User: The target is a hemerythrin domain-containing protein from Candidatus Manganitrophaceae, and the binder is an 81-residue minibinder.

Target sequence: MNPPLQSGDCFPRAPFRTMRTGFRNERRDLMKATELLIEDHKTVKDLIQELKSAKDKGDLLVRLENEIQLHTQSEEQIFYPAMREYDNELVEHSIEEHQQVDQILTDLVGLTGKDKNFKKKLSELEKALDDHIEEEEGTLFPEAEENLGDQLDRLGEQIENLKKDLSAGGRMAA

Starting binder: MSVEILRYEADPPKKNGVHEALVEYRNADGEVRTATLWYKVKRDEDGRVVELRLRPRLDGGQFMGLYEKAAFAAAFKEAVQ

Folding the sequences together gives this model.
């Protein structure tokens, strides 16, 4: 039996920063989209390092999958559409890299009992993610900072709302 | 864990080769579910599928867990041959 709970599931609250300055007013102290996405990259990198030395890989793989899905869906549904007019070629390439990452994660599921093969596949995942992250943080995100300006705050709010909806909508650790 | 593809409807591919598809399938528990997904295939010179990349599209209340997704991917690769 493996039925996940459908709705009402809550992950422990990630620390959301709704205020950066300490002022108590209606203005949002929201993280902009690029900052949120960089935080996601750090979380994913940290999980990969934990997997390298983990004896029980199953829960960490589910955590890693969940974080990658929240991150890449935020990019594909919110951030990338805003960037298409400025660099559609890089956006399309980035989506292809997400598909590659998903395939490697799928392959890892079948290797959890085969330490050598798991380590090799995990290195492939790490390489693919590092290359993807370097490309985004080195090129796509600077282009976003240059071209989107204040829109990054609005996109950040939309990303936070999307992640909240996906988490509340029944996404489950398997 | 096994998944059975019951039927699917795919849009024509976008410029980058990506399809959007609606897929009806039976999961390992016997439940019939519907997934929306993006996918892309690579084919060889004979038209055979040599690579499938897919992503379930997460939108509103439906979620495909990691292990179900792995089984779905294997089943969908066969369905698109």
């Amino acid at each position: 039996m493996n039925p996940p709970l459908q709705s009402g599931d809550c992950f422990p609250r990630a620390p959301f920063r709704t205020m950066r300055t300490g002022f108590r007013n209606e203005r949002r102290d929201l993280m902009k989209a690029t900052e949120l996405l960089i935080e996601d990259h750090k979380t994913v990198k940290d999980l990969i390092q934990e997997l390298k030395s983990a004896k029980d890989k199953g829960d960490l793989l589910v955590r890693l999958e969940n974080e990658i899905q929240l991150h890449t869906q935020s990019e594909e549904q919110i951030f990338y559409p805003a960037m298409r007019e400025y660099d559609n070629e890089l956006v399309e390439h980035s989506i292809e890299e997400h598909q590659q990452v998903d395939q490697i994660l799928t392959d890892l599921v079948g290797l959890t009992g085969k330490d050598k093969n798991f380590k090799k596949k995990l290195s492939e995942l790490e390489k693919a993610l590092d290359d993807h992250i370097e490309e985004e943080e080195g090129t796509l995100f600077p282009e976003a900072e240059e071209n989107l300006g204040d829109q990054l705050d609005r996109l950040g709010e939309q990303i936070e709302n999307l992640k909240k909806d996906l988490s509340a909508g029944g996404r489950m650790a398997a | 864990m096994s998944v059975e593809i019951l039927r699917y409807e795919a849009d024509p591919p976008k410029k980058n080769g990506v399809h959007e598809a609606l897929v009806e399938y039976r999961n390992a528990d016997g439940e019939v579910r519907t997934a929306t997904l993006w996918y892309k295939v690579k084919r060889d010179e004979d038209g055979r599928v040599v690579e499938l990349r897919l992503r379930p599209r997460l939108d509103g209340g439906q979620f495909m867990g990691l292990y179900e997704k792995a089984a779905f991917a294997a089943a969908f690769k066969e369905a698109v041959q």

What is the site like?

Reply: It is mostly helical, mixing acidic, polar and hydrophobic side chains, with a loop at the target's C-terminus alongside. All structures and binding changes here are computational predictions, not experimental observations.

User: Is L58P+F63Q likely to strengthen binding over the starting design?

Reply: No, it probably weakens it. Both mutations fall in binder loops, where proline restricts the backbone and glutamine replaces an aromatic ring with an amide. Neither the start nor this variant is placed reliably on the target, so contacts cannot explain the decline.

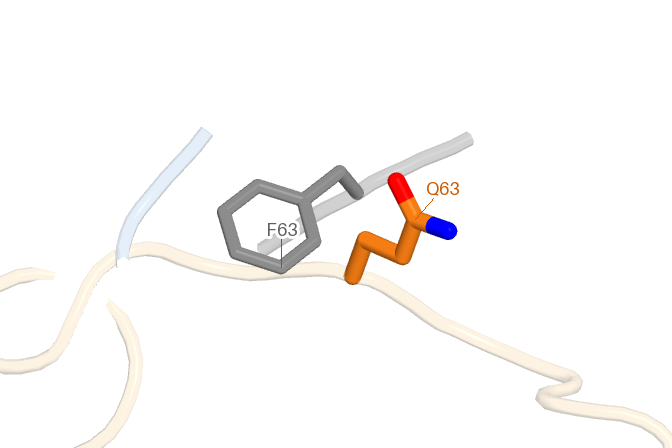
F63Q, with the old binder overlaid on the new placement, the old side chain gray and the new one orange; target residues, otherwise blue, are too distant to draw. These views use one predicted model apiece and draw its polar contacts as dashes; some don't hold up in repeat predictions, and the text doesn't count them.

User: Is binding diminished in the L66Y variant?

Reply: Yes, predicted binding is diminished. A leucine in the binder's first helix becomes a larger aromatic residue with a hydroxyl. The docking is uncertain before and after, so a poorer fit is only a guess.

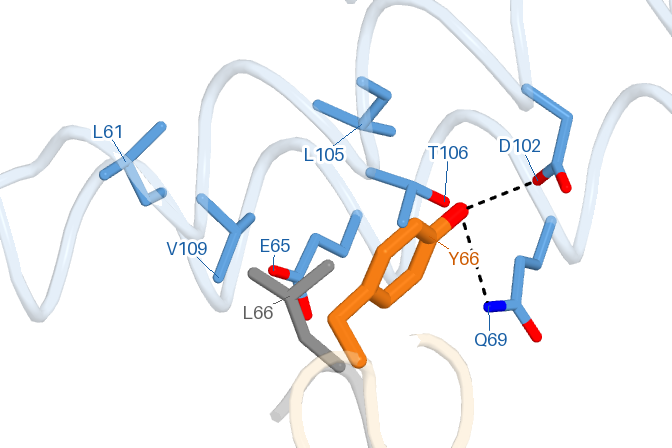
L66Y, with target residues including Leu61, Glu65 and Val109.

User: Judge R57K+F63R: does binding drop?

Reply: Yes, it is predicted to drop. The binder's fourth strand keeps a positive charge at position 57, while its loop gains one in place of a ring. Neither position has dependable contacts to compare.

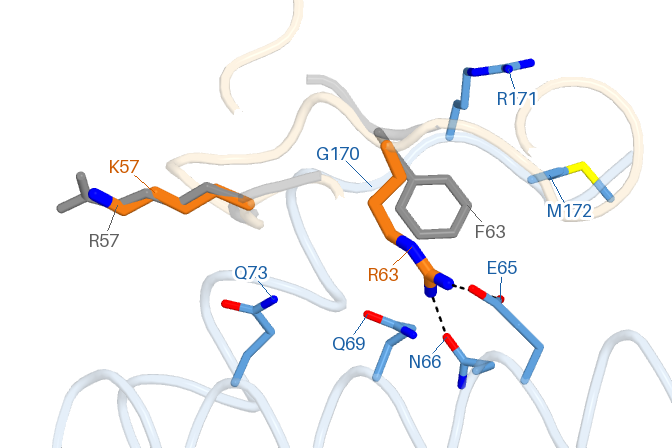
R57K+F63R, with target residues including Glu65, Gln69, Gln73 and Met172.

User: What does R57G+L66V do to the strength of the complex?

Reply: It weakens it in the model. Glycine generally suits strands poorly, and valine suits helices less than leucine does. Either might unsettle the binder, but there is no trustworthy interface to inspect.

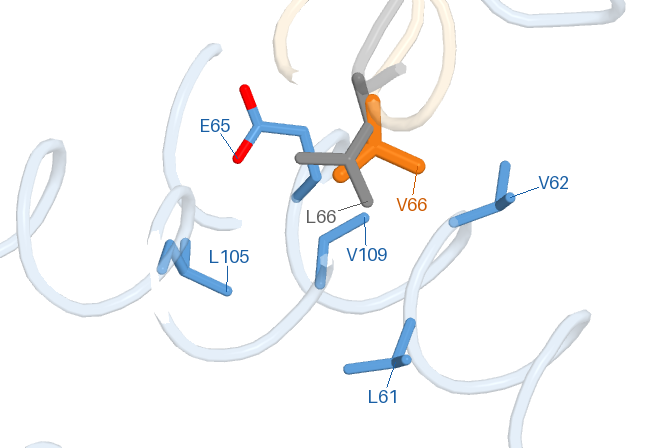
L66V, with target Leu61, Val62, Glu65, Leu105 and Val109.

User: Is R53T+R55L worse at binding than the parent sequence?

Reply: Yes, it is predicted to be worse. The binder's fourth strand loses two positive charges, which could matter near acidic target residues, though the binding arrangement remains unresolved. The starting design is still the parent sequence.

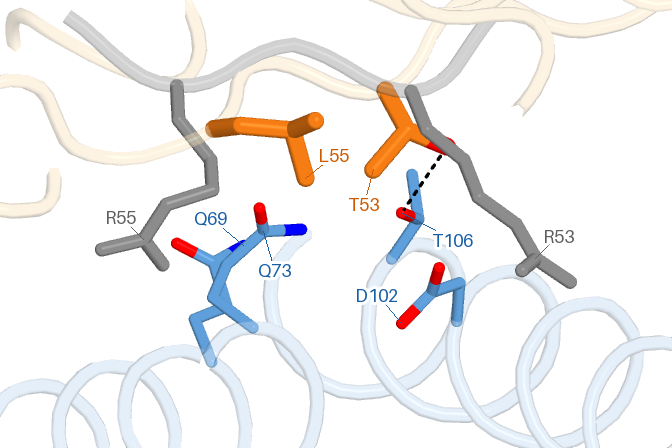
R53T+R55L, with the old binder overlaid on the new placement beside target Gln69, Gln73, Asp102 and Thr106.

User: Is L54M+A73N likely to strengthen binding?

Reply: Yes, the predicted gain is large, and this becomes the parent sequence. The binder now settles into a defined position. Its Met54, in the fourth strand, hydrogen-bonds through the backbone to target Gln103, while its Asn73, in the first helix, just grazes target Gln103 and Thr106. A backbone bond does not require methionine, so the benefit may come indirectly from how the strand and helix sit. Neither mutation can be credited alone.

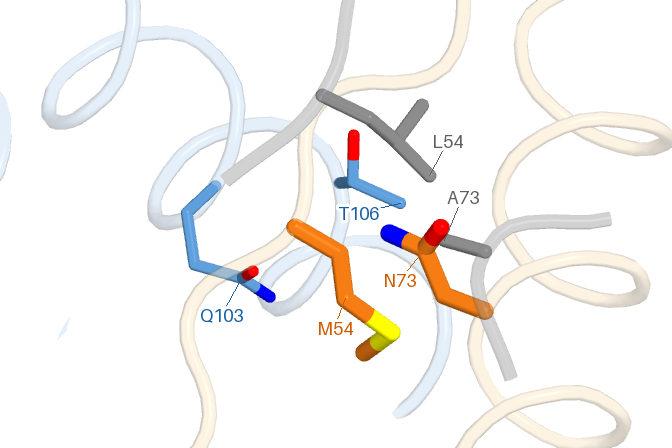
L54M+A73N, with target Gln103 and Thr106.

User: Is binding diminished in the K69N+N73H variant?

Reply: Yes, greatly, according to the prediction. In the parent sequence, Lys69 on the binder's first helix forms salt bridges with target Glu65 and Asp102. Asparagine is shorter and uncharged, and the variant no longer docks convincingly. Losing that charge pairing is a plausible cause, but histidine also replaces the binder's lightly engaged Asn73, so the effects cannot be separated.

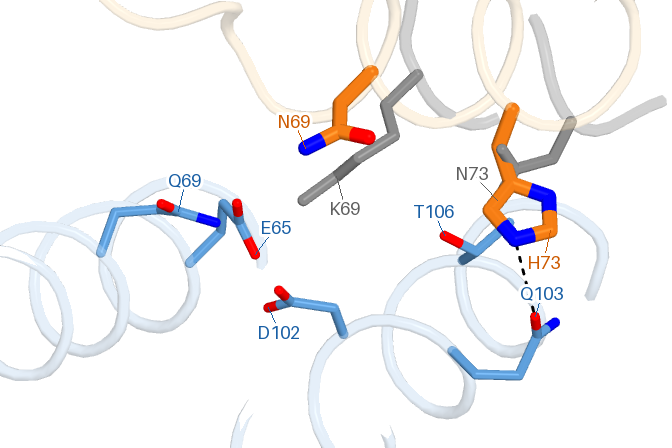
K69N+N73H, with target Glu65, Gln69, Asp102, Gln103 and Thr106.

User: Judge F63P: does binding drop?

Reply: Yes, computed binding drops. The binder's loop residue Phe63 rests against target Gln69, Gln73 and Leu166, whereas proline meets target Met172 instead. Its small ring probably cannot cover the same surface, and it also constrains the loop.

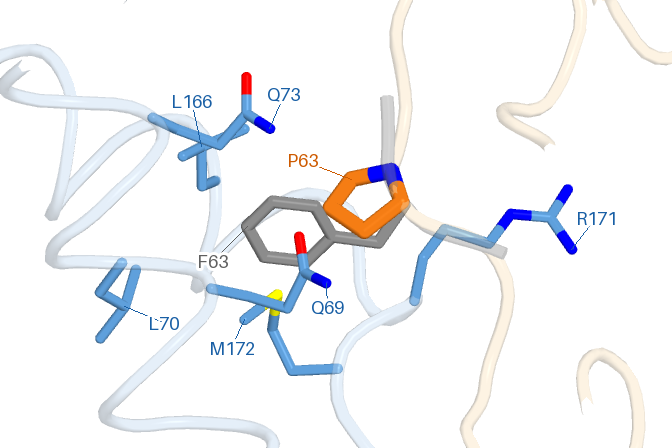
F63P, with target residues including Gln69, Gln73, Leu166 and Met172.

User: What does L58I do to the strength of the complex?

Reply: It is predicted to weaken it sharply. The binder's Leu58 has no lasting contact with the target. Isoleucine reaches target Gln73, but binder Trp38, in the third strand, loses its contact with target Gln99. Branching closer to the backbone may reshape the loop and shift the binder, so even a conservative swap can cost more elsewhere than it gains locally.

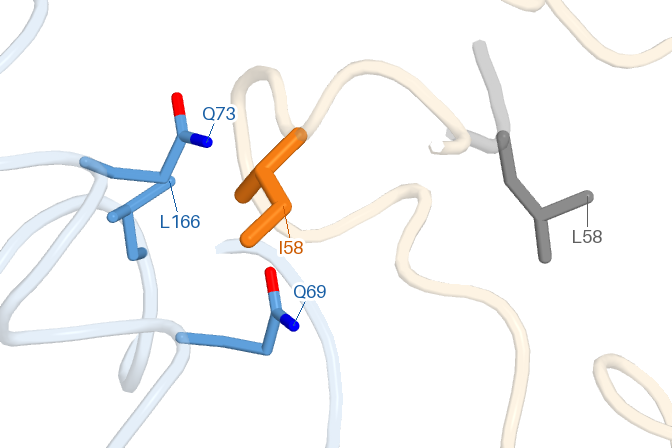
L58I, with the old binder overlaid on the new placement beside target Gln69, Gln73 and Leu166.

User: Is L66N worse at binding than the parent sequence?

Reply: Yes, far worse in the model. Binder Leu66 nestles against target Leu61, Val62, Glu65 and Val109, a largely hydrophobic patch. With asparagine, the binder has no reliable placement. A polar amide probably pays to shed water there without replacing leucine's nonpolar contact. Tyrosine also fares worse in the starting design, so shape may matter too.

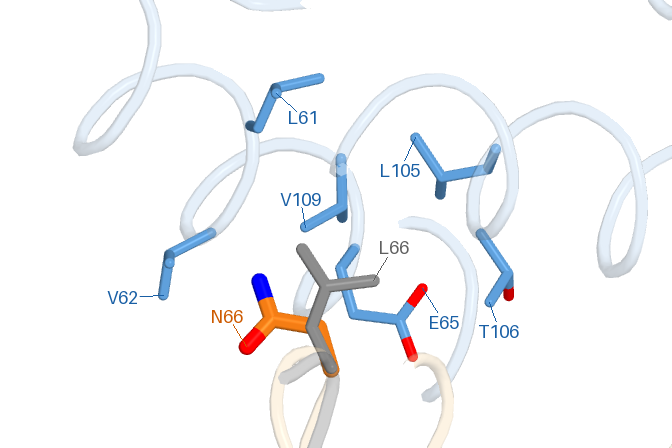
L66N, overlaid on the earlier design's placement, with target residues including Leu61, Val62 and Val109.

User: Is R55M+Q62M likely to strengthen binding?

Reply: No, it is expected to weaken it severely. Arg55, on the binder's fourth strand, forms a salt bridge with target Glu76 and lies against target Gln99 and Asp102. The binder's loop residue Gln62 hydrogen-bonds to the backbone of target Gly170. Methionine side chains can reproduce neither polar link, and the docking becomes uncertain. Either loss, or both, could be responsible.

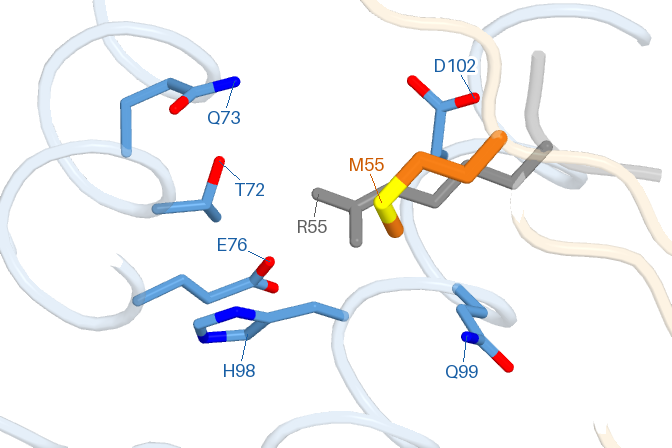
R55M, with target residues including Thr72, Glu76, Gln99 and Asp102.

User: Is binding diminished in the R33L variant?

Reply: No, predicted binding is about the same, and the mutation is not carried forward. Arg33, in the binder's third strand, makes no persistent target contact, and leucine only brushes target Arg171. Binder Phe63 loses touch with target Gln73, which suggests that this particular contact is dispensable.

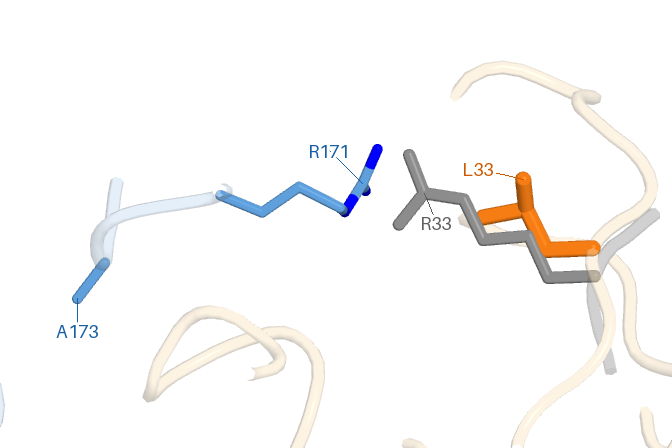
R33L, with target Arg171 and Ala173.

User: Judge F63W: does binding drop?

Reply: Yes, it drops steeply in the prediction. Tryptophan keeps phenylalanine's contacts with target Gln69 and Leu166 and loses Gln73. It also reaches target Leu70, Arg171 and Asn66, hydrogen-bonding to that asparagine. However, binder Trp38 comes away from target Gln99, as it does with L58I. The larger ring may find room by displacing the rest of the binder.

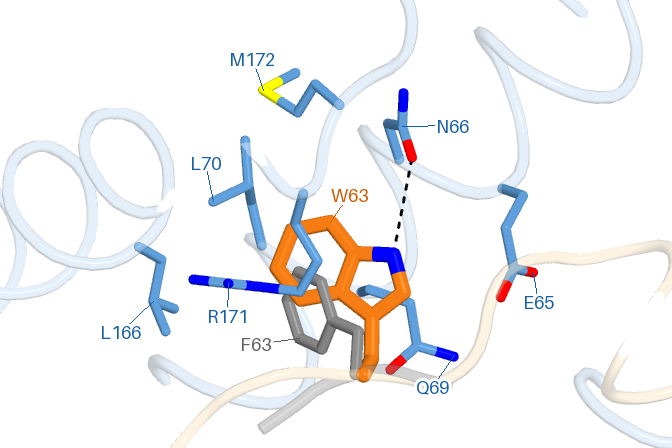
F63W, with target residues including Asn66, Gln69, Leu70, Leu166 and Arg171.

User: What does V18A do to the strength of the complex?

Reply: It strengthens it greatly in the model, and this variant becomes the parent sequence. Neither valine nor alanine at this binder loop position steadily touches the target. Elsewhere, binder Arg55 gains a hydrogen bond to target Gln99. The smaller side chain may let the binder settle differently, though the contacts do not fully explain so large a gain.

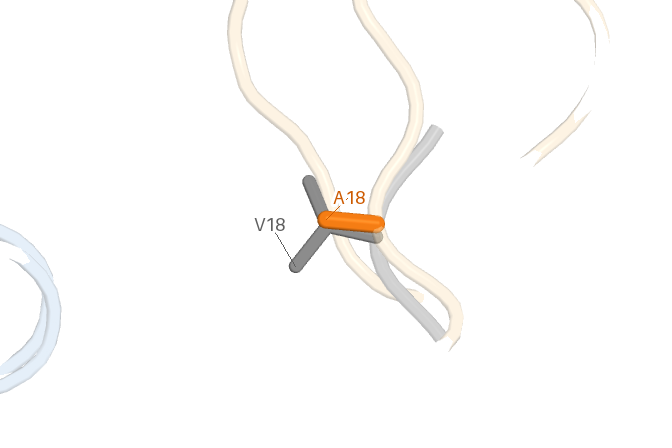
V18A, with no target residue near enough to draw.

User: Is K69H worse at binding than the parent sequence?

Reply: Yes, it is predicted to be far worse. Histidine still touches target Thr106, but lysine's salt bridges to target Glu65 and Asp102 give way to hydrogen bonds. Binder Arg55 also loses its hydrogen bond to target Gln99, while binder Phe63 picks up target Gly170. Histidine is shorter and mostly neutral, so this single mutation suggests that the acidic pair prefers lysine's reach and charge.

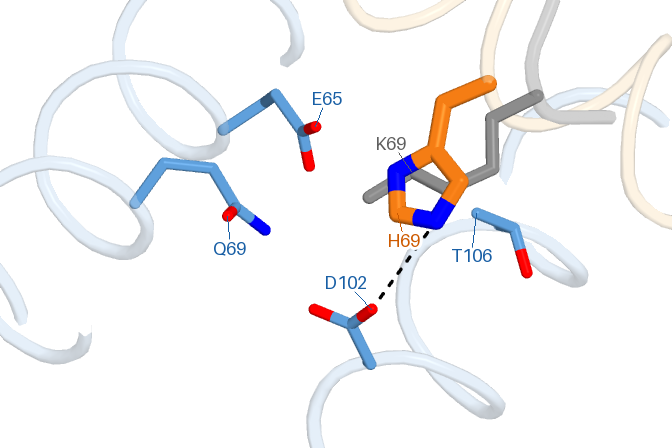
K69H, with target Glu65, Gln69, Asp102 and Thr106.

User: Which design is best overall?

Reply: The one carrying V18A+L54M+A73N, which has a confidently modelled interface and far better predicted binding than the start.

Its sequence is: MSVEILRYEADPPKKNGAHEALVEYRNADGEVRTATLWYKVKRDEDGRVVELRMRPRLDGGQFMGLYEKAAFNAAFKEAVQ

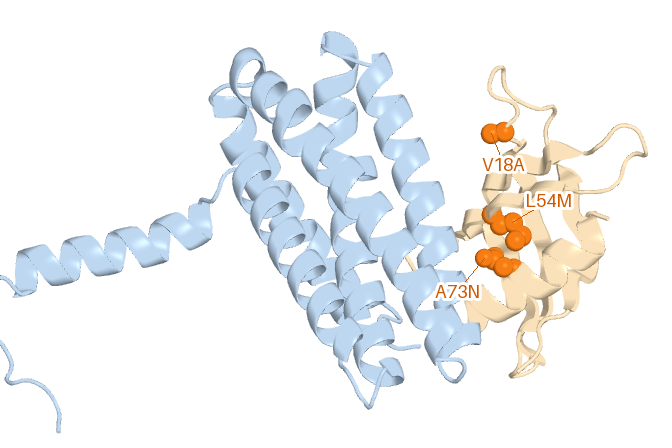
The whole final complex, with the target pale blue, the binder pale orange and the side chains changed by V18A+L54M+A73N as orange spheres.

User: What does this target want from a binder?

Reply: The predictions favor long, positive side chains facing its acidic residues: binder Lys69 with target Glu65 and Asp102, binder Arg55 with target Glu76, and binder Arg53 with target Glu96. Arg55 also hydrogen-bonds to target Thr72 and Gln99, though neither arginine is tested alone.

They also favor well-fitted hydrophobic groups. Binder Leu66 covers target Leu61 and Val109, with binder Tyr67 and Ala70 joining it at Val109. Binder Phe63 fits against target Gln69, Leu70, Leu166 and Met172, and binder Trp38 leans on target Gln99.

On the binder, the predictions support keeping Met54 and Asn73 together, a small alanine at 18 and leucine at 58. They argue against removing the interface's positive charges, putting a polar residue at 66, replacing Phe63 with proline or tryptophan, and gaining local contacts at the expense of Trp38's.